The binder, a nanobody, covered a largely helical patch on a BON domain-containing protein from the Parcubacteria group. Two stretches of the target chain formed this surface, which was mostly hydrophobic but included acidic side chains.

Target sequence: MPQESQLADKIIRDQELIIGPVAWEQAQKVTGLRINIQSHEVDIEGDARDVLERLVAQYEKLFGKASREVCRDAVRPLLSQVPESDVPAVLR

Starting nanobody sequence: QLQLVESGGGLVQAGGSMRLSCAASRNEHDYVMGWHRQAPGKQRELVAKIPSDYPIYADSVKGRFTISRDNTKNTVYLQMNSLKVEDTAVYYCAAMHMLTRNEYWGQGTQVTVSS

Predicted structure:
């Protein structure tokens, strides 16, 4: 799995621990995020920064500012492995 | 050290309504608040939870129960309508911290639905 796709994967799985399967349902609504429903494999199509920003925004608009912090905490251990250009400001 | 105190339980006839309240000892902004229940001889099960203001329900209660929260009072409510004998259980308020995932539980309140 590409490292930018690992960020998306970690975000979705950490949200799933909190909100259950709705985490995957909401992620499927994000343009540029391709999800295999059976395997839960995640791929980013297009600009990783933009897609990740939209993923975070999708959770925040429904689940509030605490959900944004969940996203930040989810990716924090992985940030050193991903190019700066792929990480939106909201995740720093 | 989040403390949770349930109230509102008791005896109600089938088809009736009851409202449970859960008062938190301090701000619960960073917690997923919820209700679980345990009927005699059964495992404890999720009834409803409400991350932020987004309610999530077990299938068995959808359309009959409503979870809500009042953050100014640090209180979560469970409005239970169209109650069935199967809803008889001890109802527990629960909180899970969104970042640490630490869980806190109330002592429970008995709800008994008679036919």
């Amino acid at each position: 799995m590409p490292q930018e796709s690992q960020l998306a994967d970690k975000i979705i799985r950490d949200q799933e621990l909190i909100i259950g399967p709705v985490a995957w349902e909401q992620a499927q609504k994000v343009t540029g995020l391709r999800i295999n429903i059976q395997s839960h494999e995640v791929d980013i199509e297009g600009d990783a920064r933009d897609v990740l920003e939209r993923l975070v925004a999708q959770y925040e608009k429904l689940f509030g500012k605490a959900s944004r912090e969940v996203c930040r905490d989810a990716v924090r251990p992985l940030l050193s492995q991903v190019p700066e250009s792929d990480v939106p400001a909201v995740l720093r | 050290q989040l403390q949770l105190v349930e109230s509102g339980g008791g005896l109600v006839q089938a088809g009736g309504s009851m409202r449970l309240s859960c008062a938190a000892s301090r701000n619960e902004h960073d917690y997923v608040m919820g209700w679980h229940r345990q009927a005699p001889g059964k495992q404890r099960e999720l009834v409803a939870k409400i991350p932020s203001d987004y309610p999530i329900y077990a299938d068995s209660v959808k359309g009959r129960f409503t979870i809500s929260r009042d953050n100014t009072k640090n209180t979560v409510y469970l409005q239970m309508n169209s109650l069935k004998v199967e809803d008889t259980a001890v109802y527990y308020c629960a909180a899970m911290h969104m970042l640490t995932r630490n869980e806190y539980w109330g002592q429970g309140t008995q709800v008994t639905v008679s036919s």

Residues are numbered sequentially along each chain, not by an antibody scheme. At the start, the binder's CDR2 loop placed K49, P51, S52, Y54 and I56 against the patch formed by target I19, L62 and F63, and K49 hydrogen-bonded to the backbone of target I18. In CDR3, M96 met target I18, M98 and L99 together covered target A66, E69 and V70, and R101 lay against target L17 while forming a salt bridge with target D14.

All structures and effects reported here were predicted computationally and, though plausible, have not been verified by experiment. Each round applied one or more swaps to the reference, meaning the best design up to that point.

## Round 1: position 52

Swapping S to N at position 52, in CDR2, made predicted binding much stronger. Serine had touched only target F63. Asparagine kept that contact, reached target G64 and hydrogen-bonded to the backbone of target L62, while binder I56 gained contact with target V22. The longer amide side chain probably spanned a gap to the backbone that serine could not. This variant became the reference.

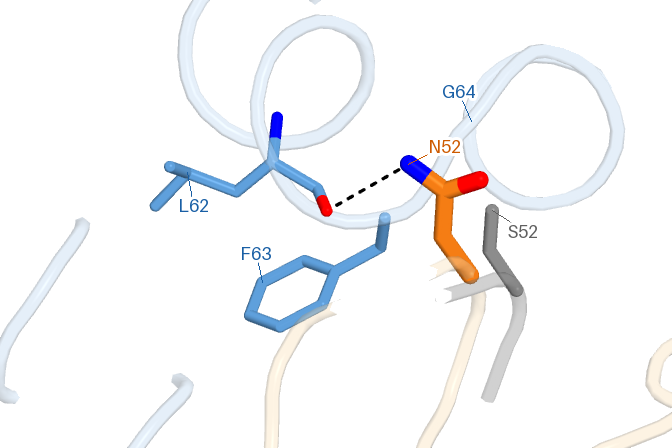
S to N at position 52, with the old side chain in gray, the new one in orange and target L62, F63 and G64 in blue. Here and below, any dashes link polar atoms that lie close in one sampled model; the text goes by what most predictions agree on, which may be fewer bonds.

## Round 2: position 101

With R to Y at position 101, in CDR3, predicted binding was much weaker. Arginine had rested against target L17, whereas tyrosine met target I18 instead. The swap also removed a positive charge near the acidic target D14, which may have contributed. The reference kept its arginine.

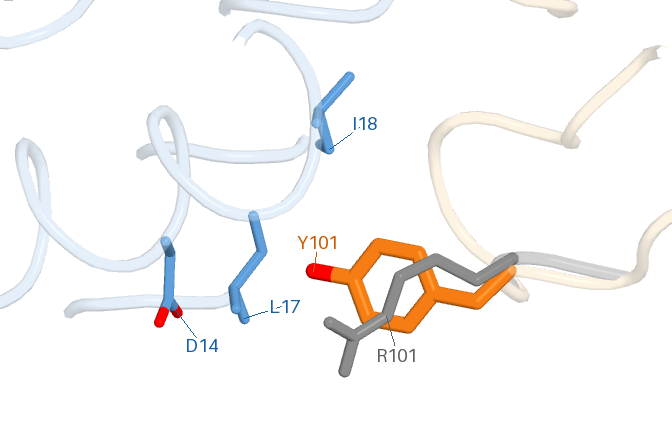
R to Y at position 101, beside target D14, L17 and I18.

## Round 3: position 98

M to I at position 98, in CDR3, weakened predicted binding sharply and was dropped. Methionine had nestled among target I18, A66 and S67, bridging both stretches of the site. The variant could not be placed reliably on the target, so its contacts were unknown. Isoleucine is shorter and branches close to the backbone, and it may have lacked the reach and flexibility for this spot.

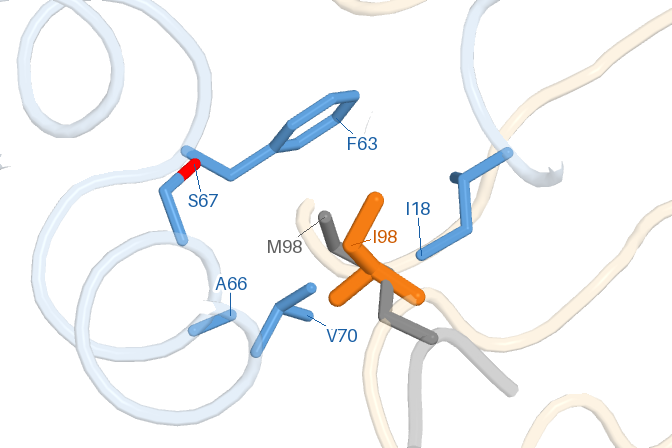
M to I at position 98, among target I18, F63, A66, S67 and V70.

## Round 4: position 96

Predicted binding became stronger with M to L at position 96, in CDR3. Both side chains lay against target I18. Elsewhere, binder D30 gained contact with target A66, and binder N52 lost its contact with target G64. The less flexible leucine may have filled the same hydrophobic space more snugly, although the contacts alone did not establish this. The swap was carried forward.

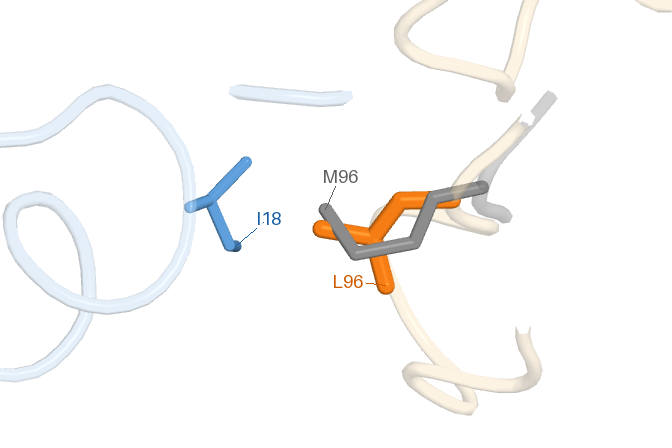
M to L at position 96, next to target I18.

## Round 5: positions 32 and 49

Together, V to P at position 32 and K to I at position 49 gave much weaker predicted binding. In the reference, V32 in CDR1 only grazed target I18, while K49 in CDR2 hydrogen-bonded to that residue's backbone and leaned on target I19. No dependable binding arrangement emerged for the variant. An isoleucine side chain cannot donate a hydrogen bond, and proline may have distorted the binder's backbone, but the effects could not be separated. Neither swap was kept.

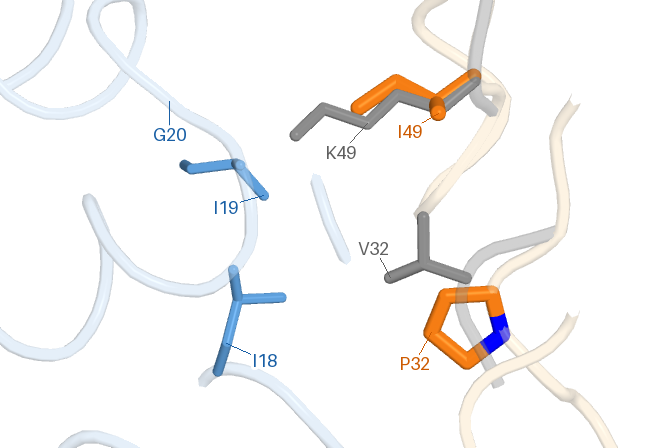
V to P at position 32 and K to I at position 49, overlaid on the earlier design's pose near target I18, I19 and G20.

## Round 6: position 28

E to I at position 28, in CDR1, left predicted binding essentially unchanged. Neither side chain made lasting contact with the target, which plausibly explained why so different a residue mattered so little. The reference stayed as it was.

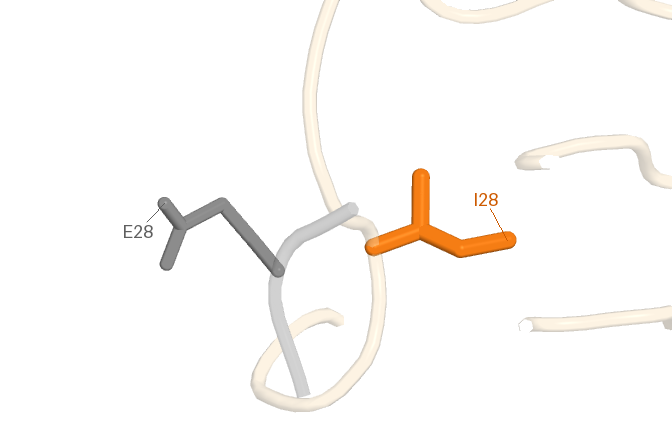
E to I at position 28, with no target residue close enough to be drawn.

## Round 7: position 101

The swap of R to F at position 101 produced far weaker predicted binding and was set aside. Arginine had contacted target L17, but the variant's placement was too uncertain to assign contacts. As with tyrosine, a rigid, uncharged ring appeared to be a poor substitute for a flexible, positively charged chain.

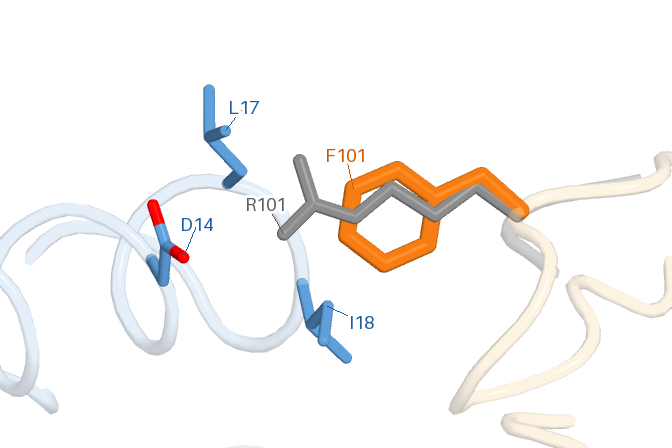
R to F at position 101, overlaid on the earlier design's pose beside target D14, L17 and I18.

## Round 8: position 101

R to Y at position 101, now applied to the reference carrying L96, again made predicted binding much weaker. Where arginine had lain against target L17, the tyrosine variant this time yielded no trustworthy geometry. The penalty thus held with either methionine or leucine at binder position 96, and arginine was retained.

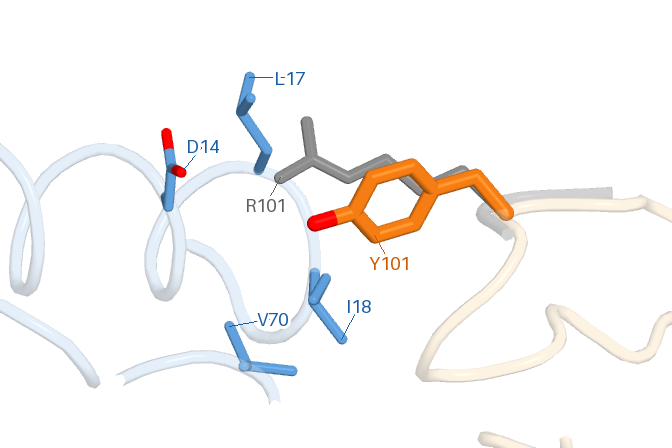
R to Y at position 101, overlaid on the earlier design's pose with target D14, L17, I18 and V70.

## Round 9: positions 28 and 29

Combining E to I at position 28 with H to E at position 29 strengthened predicted binding. Neither CDR1 position touched the target consistently, before or after, although binder K49 gained a hydrogen bond to the backbone of target I19. Because the swap at position 28 had been neutral on its own, the gain likely depended on E29, alone or together with I28. The contacts offered no direct explanation. Both swaps entered the reference.

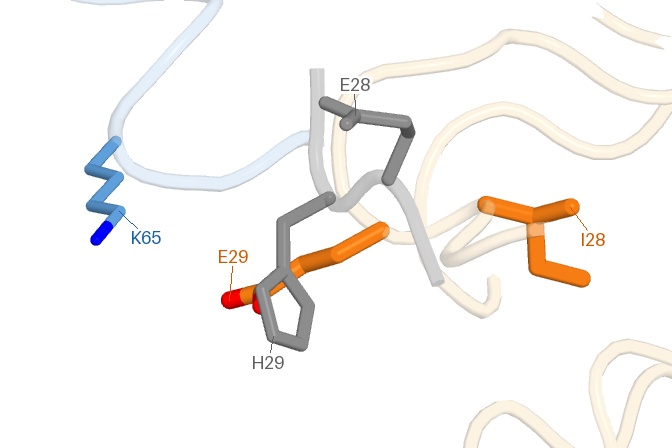
E to I at position 28 and H to E at position 29, shown with target K65.

## Round 10: position 101

Predicted binding was far weaker after R to G at position 101. In this reference, arginine only brushed target D14, L17 and I18, and glycine made no persistent contact. Such light contacts hardly accounted for so large a loss. Charge attraction toward target D14 may have mattered even at a distance, and glycine may also have loosened CDR3. The swap was rejected.

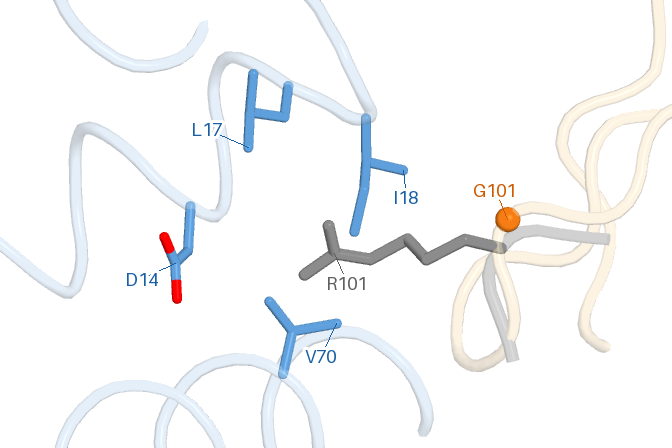
R to G at position 101, near target D14, L17, I18 and V70.

## Round 11: position 99

L to F at position 99, in CDR3, resulted in much weaker predicted binding. Leucine had covered target E69 and V70, while phenylalanine met only E69. In CDR2, the K49 hydrogen bond moved from the backbone of target I19 to that of I18, I56 lost target V22, and N52 regained target G64. These shifts suggested that the bulkier ring nudged the whole binder on the helical surface. Leucine stayed.

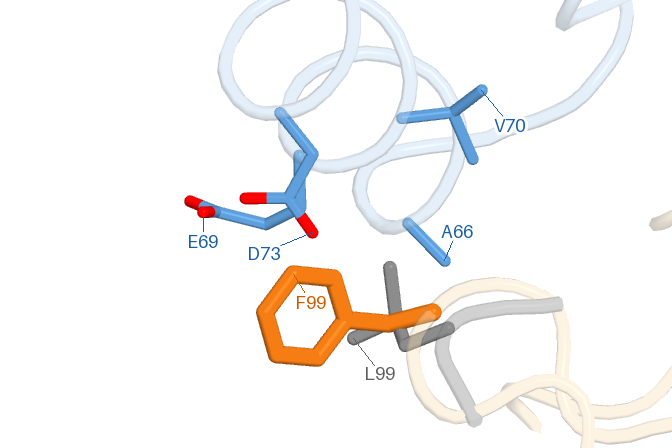
L to F at position 99, alongside target A66, E69, V70 and D73.

## Round 12: position 56

Changing I to W at position 56, in CDR2, greatly weakened predicted binding. Isoleucine had sat against target V22, whereas tryptophan merely skimmed target P21. Hydrogen bonds from binder K49 to the target I19 backbone and from binder Y54 to target Q26 also disappeared. The large indole probably did not fit and disturbed its neighbours, and the swap was not adopted.

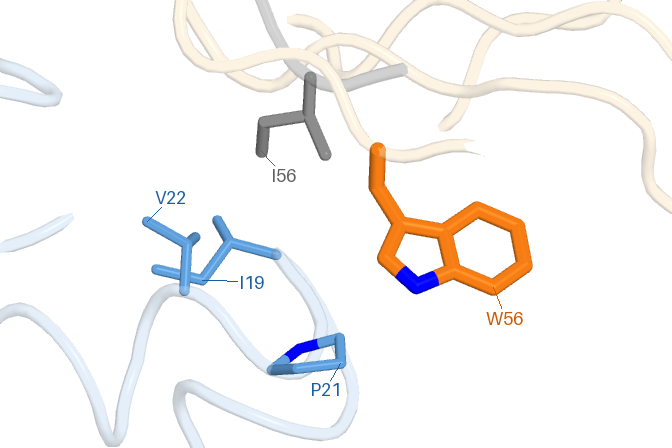
I to W at position 56, next to target I19, P21 and V22.

## Round 13: position 98

M to L at position 98 led to much weaker predicted binding. Leucine preserved methionine's contacts with target I18 and A66 but did not reach target S67. Binder D30 lost target A66, and binder K49 and N52 lost their hydrogen bonds to the target backbone at I19 and L62. With isoleucine also disfavored, this spot seemed to need a long, unbranched side chain, even though the same swap had helped at position 96. Methionine was retained.

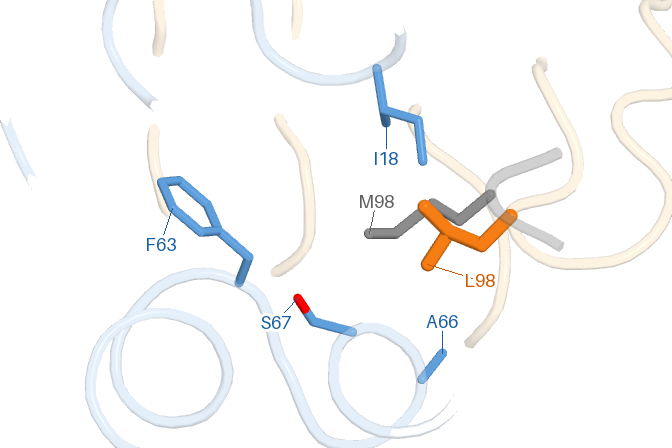
M to L at position 98, among target I18, F63, A66 and S67.

## Round 14: positions 54 and 56

Pairing Y to H at position 54 with I to V at position 56 left predicted binding far weaker. Binder Y54 had stretched across target V22, L62 and F63 and hydrogen-bonded to target Q26, while binder I56 also touched V22. The variant's position on the target was unresolved. Both swaps shortened CDR2 side chains and probably reduced hydrophobic coverage, but neither could be blamed individually. Both were discarded.

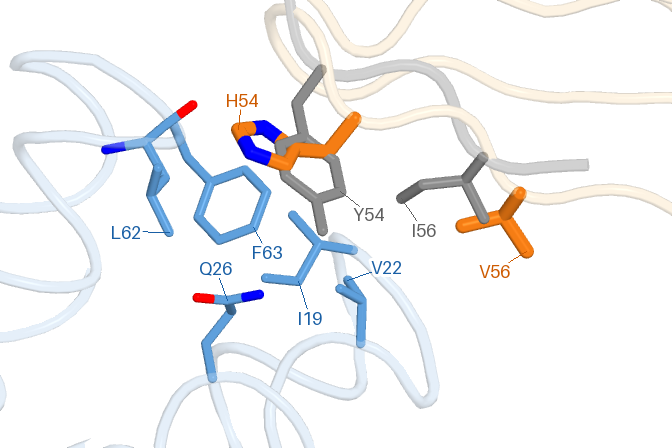
Y to H at position 54 and I to V at position 56, with target I19, V22, Q26, L62 and F63.

## Round 15: position 101

R to S at position 101 weakened predicted binding, though less severely than glycine had. Arginine's faint contacts with target D14, L17 and I18 vanished, and serine formed no stable ones. Serine lacks the charge too, but it restrains the backbone more than glycine does, which might explain the milder loss. The reference was unchanged.

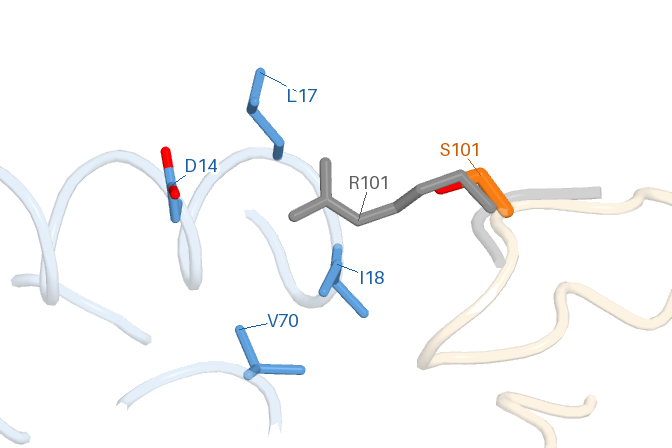
R to S at position 101, near target D14, L17, I18 and V70.

## Round 16: positions 30 and 54

Much weaker predicted binding followed D to S at position 30 combined with Y to N at position 54. D30 in CDR1 had touched target A66, and Y54 in CDR2 had engaged target V22, Q26, L62 and F63. No reliable complex was obtained for the variant. Loss of the tyrosine was a plausible cause, consistent with round 14, but position 54 had not been changed alone. Neither swap was carried forward.

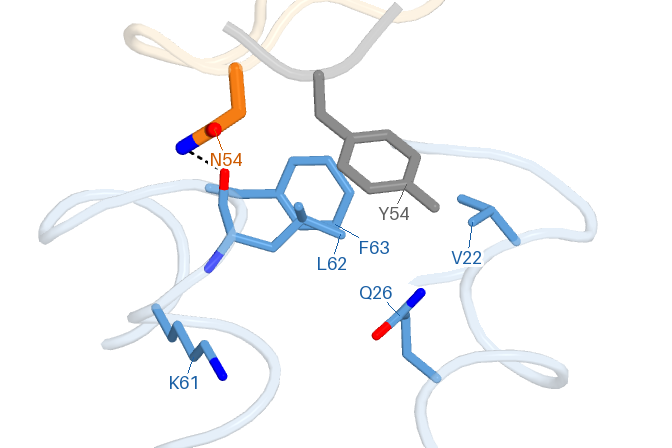
Y to N at position 54, with target V22, Q26, K61, L62 and F63.

## Round 17: position 101

With R to L at position 101, predicted binding was weaker. Leucine settled against target I18, whereas arginine had lightly touched target D14, L17 and I18. The closer hydrophobic contact may have partly offset the loss of charge, but arginine remained in the reference.

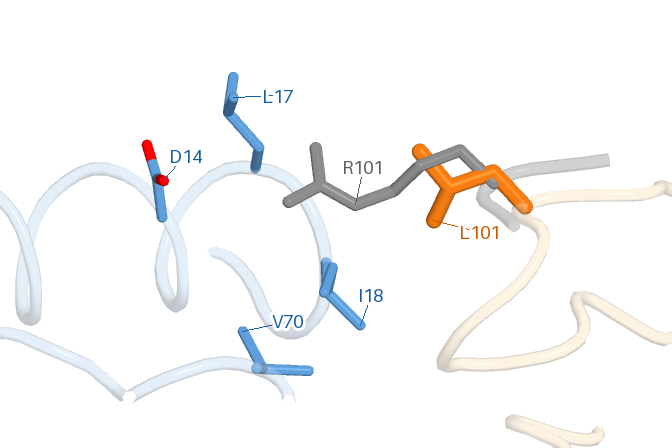
R to L at position 101, beside target D14, L17, I18 and V70.

## Round 18: positions 32 and 52

V to Y at position 32 together with N to D at position 52 made predicted binding much weaker. Binder V32 had been in marginal contact with target I18, and binder N52 had lain against target L62 and F63 while hydrogen-bonding to the L62 backbone. The variant could not be positioned with any certainty. Aspartate lacks the amide's hydrogen-bond donor and would bring a charge to a hydrophobic patch, while tyrosine may have crowded the interface. Either could have been responsible, and both were dropped.

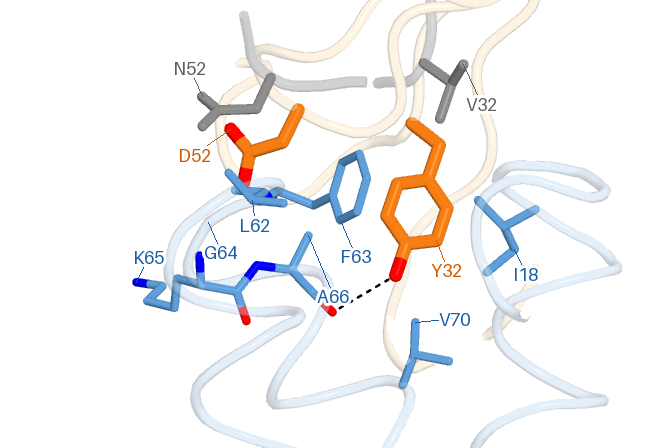
V to Y at position 32 and N to D at position 52, with target residues including I18, L62, F63 and G64.

## The final design and the target's preferences

The best design overall was the reference established in round 9, whose predicted binding was much stronger than that of the start and whose modelled interface was confident. It carried E to I at position 28, H to E at position 29, S to N at position 52 and M to L at position 96.

Final nanobody sequence: QLQLVESGGGLVQAGGSMRLSCAASRNIEDYVMGWHRQAPGKQRELVAKIPNDYPIYADSVKGRFTISRDNTKNTVYLQMNSLKVEDTAVYYCAALHMLTRNEYWGQGTQVTVSS

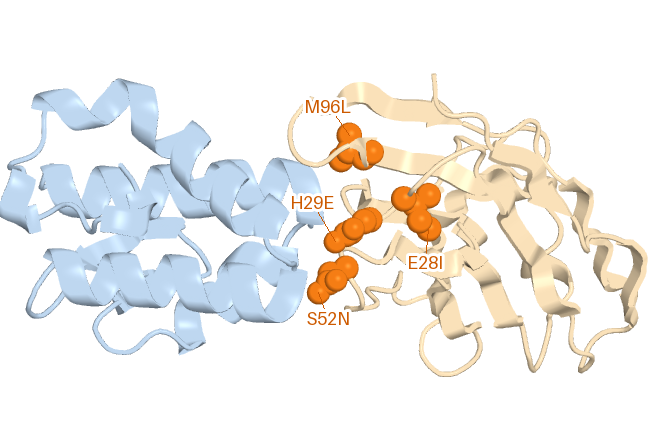
The whole final complex, with the target in pale blue, the binder in pale orange and the side chains that differ from the start as orange spheres.

The predictions favored closely fitted hydrophobic side chains supported by hydrogen bonds to the target's backbone. In CDR2, this meant asparagine at position 52, bonding to the backbone of target L62, and a medium-sized aliphatic residue at position 56, against target V22. Binder K49 bonded to the target I19 backbone, P51 covered target I19 and F63, and Y54 joined hydrophobic coverage to a hydrogen bond with target Q26, although none of these was varied alone.

In CDR3, the predictions favored leucine at position 96 against target I18, unbranched methionine at position 98 reaching target I18, A66 and S67, and leucine at position 99 over target E69 and V70. At position 101, near target D14, arginine outperformed every replacement tried despite its light contacts. CDR1 touched target A66 through D30, and the pairing of I28 with E29 was favored without steady contact of its own. The changes to avoid, on these predictions, were bulky rings at positions 56, 99 and 101, branched side chains at position 98, and loss of the positive charge at position 101.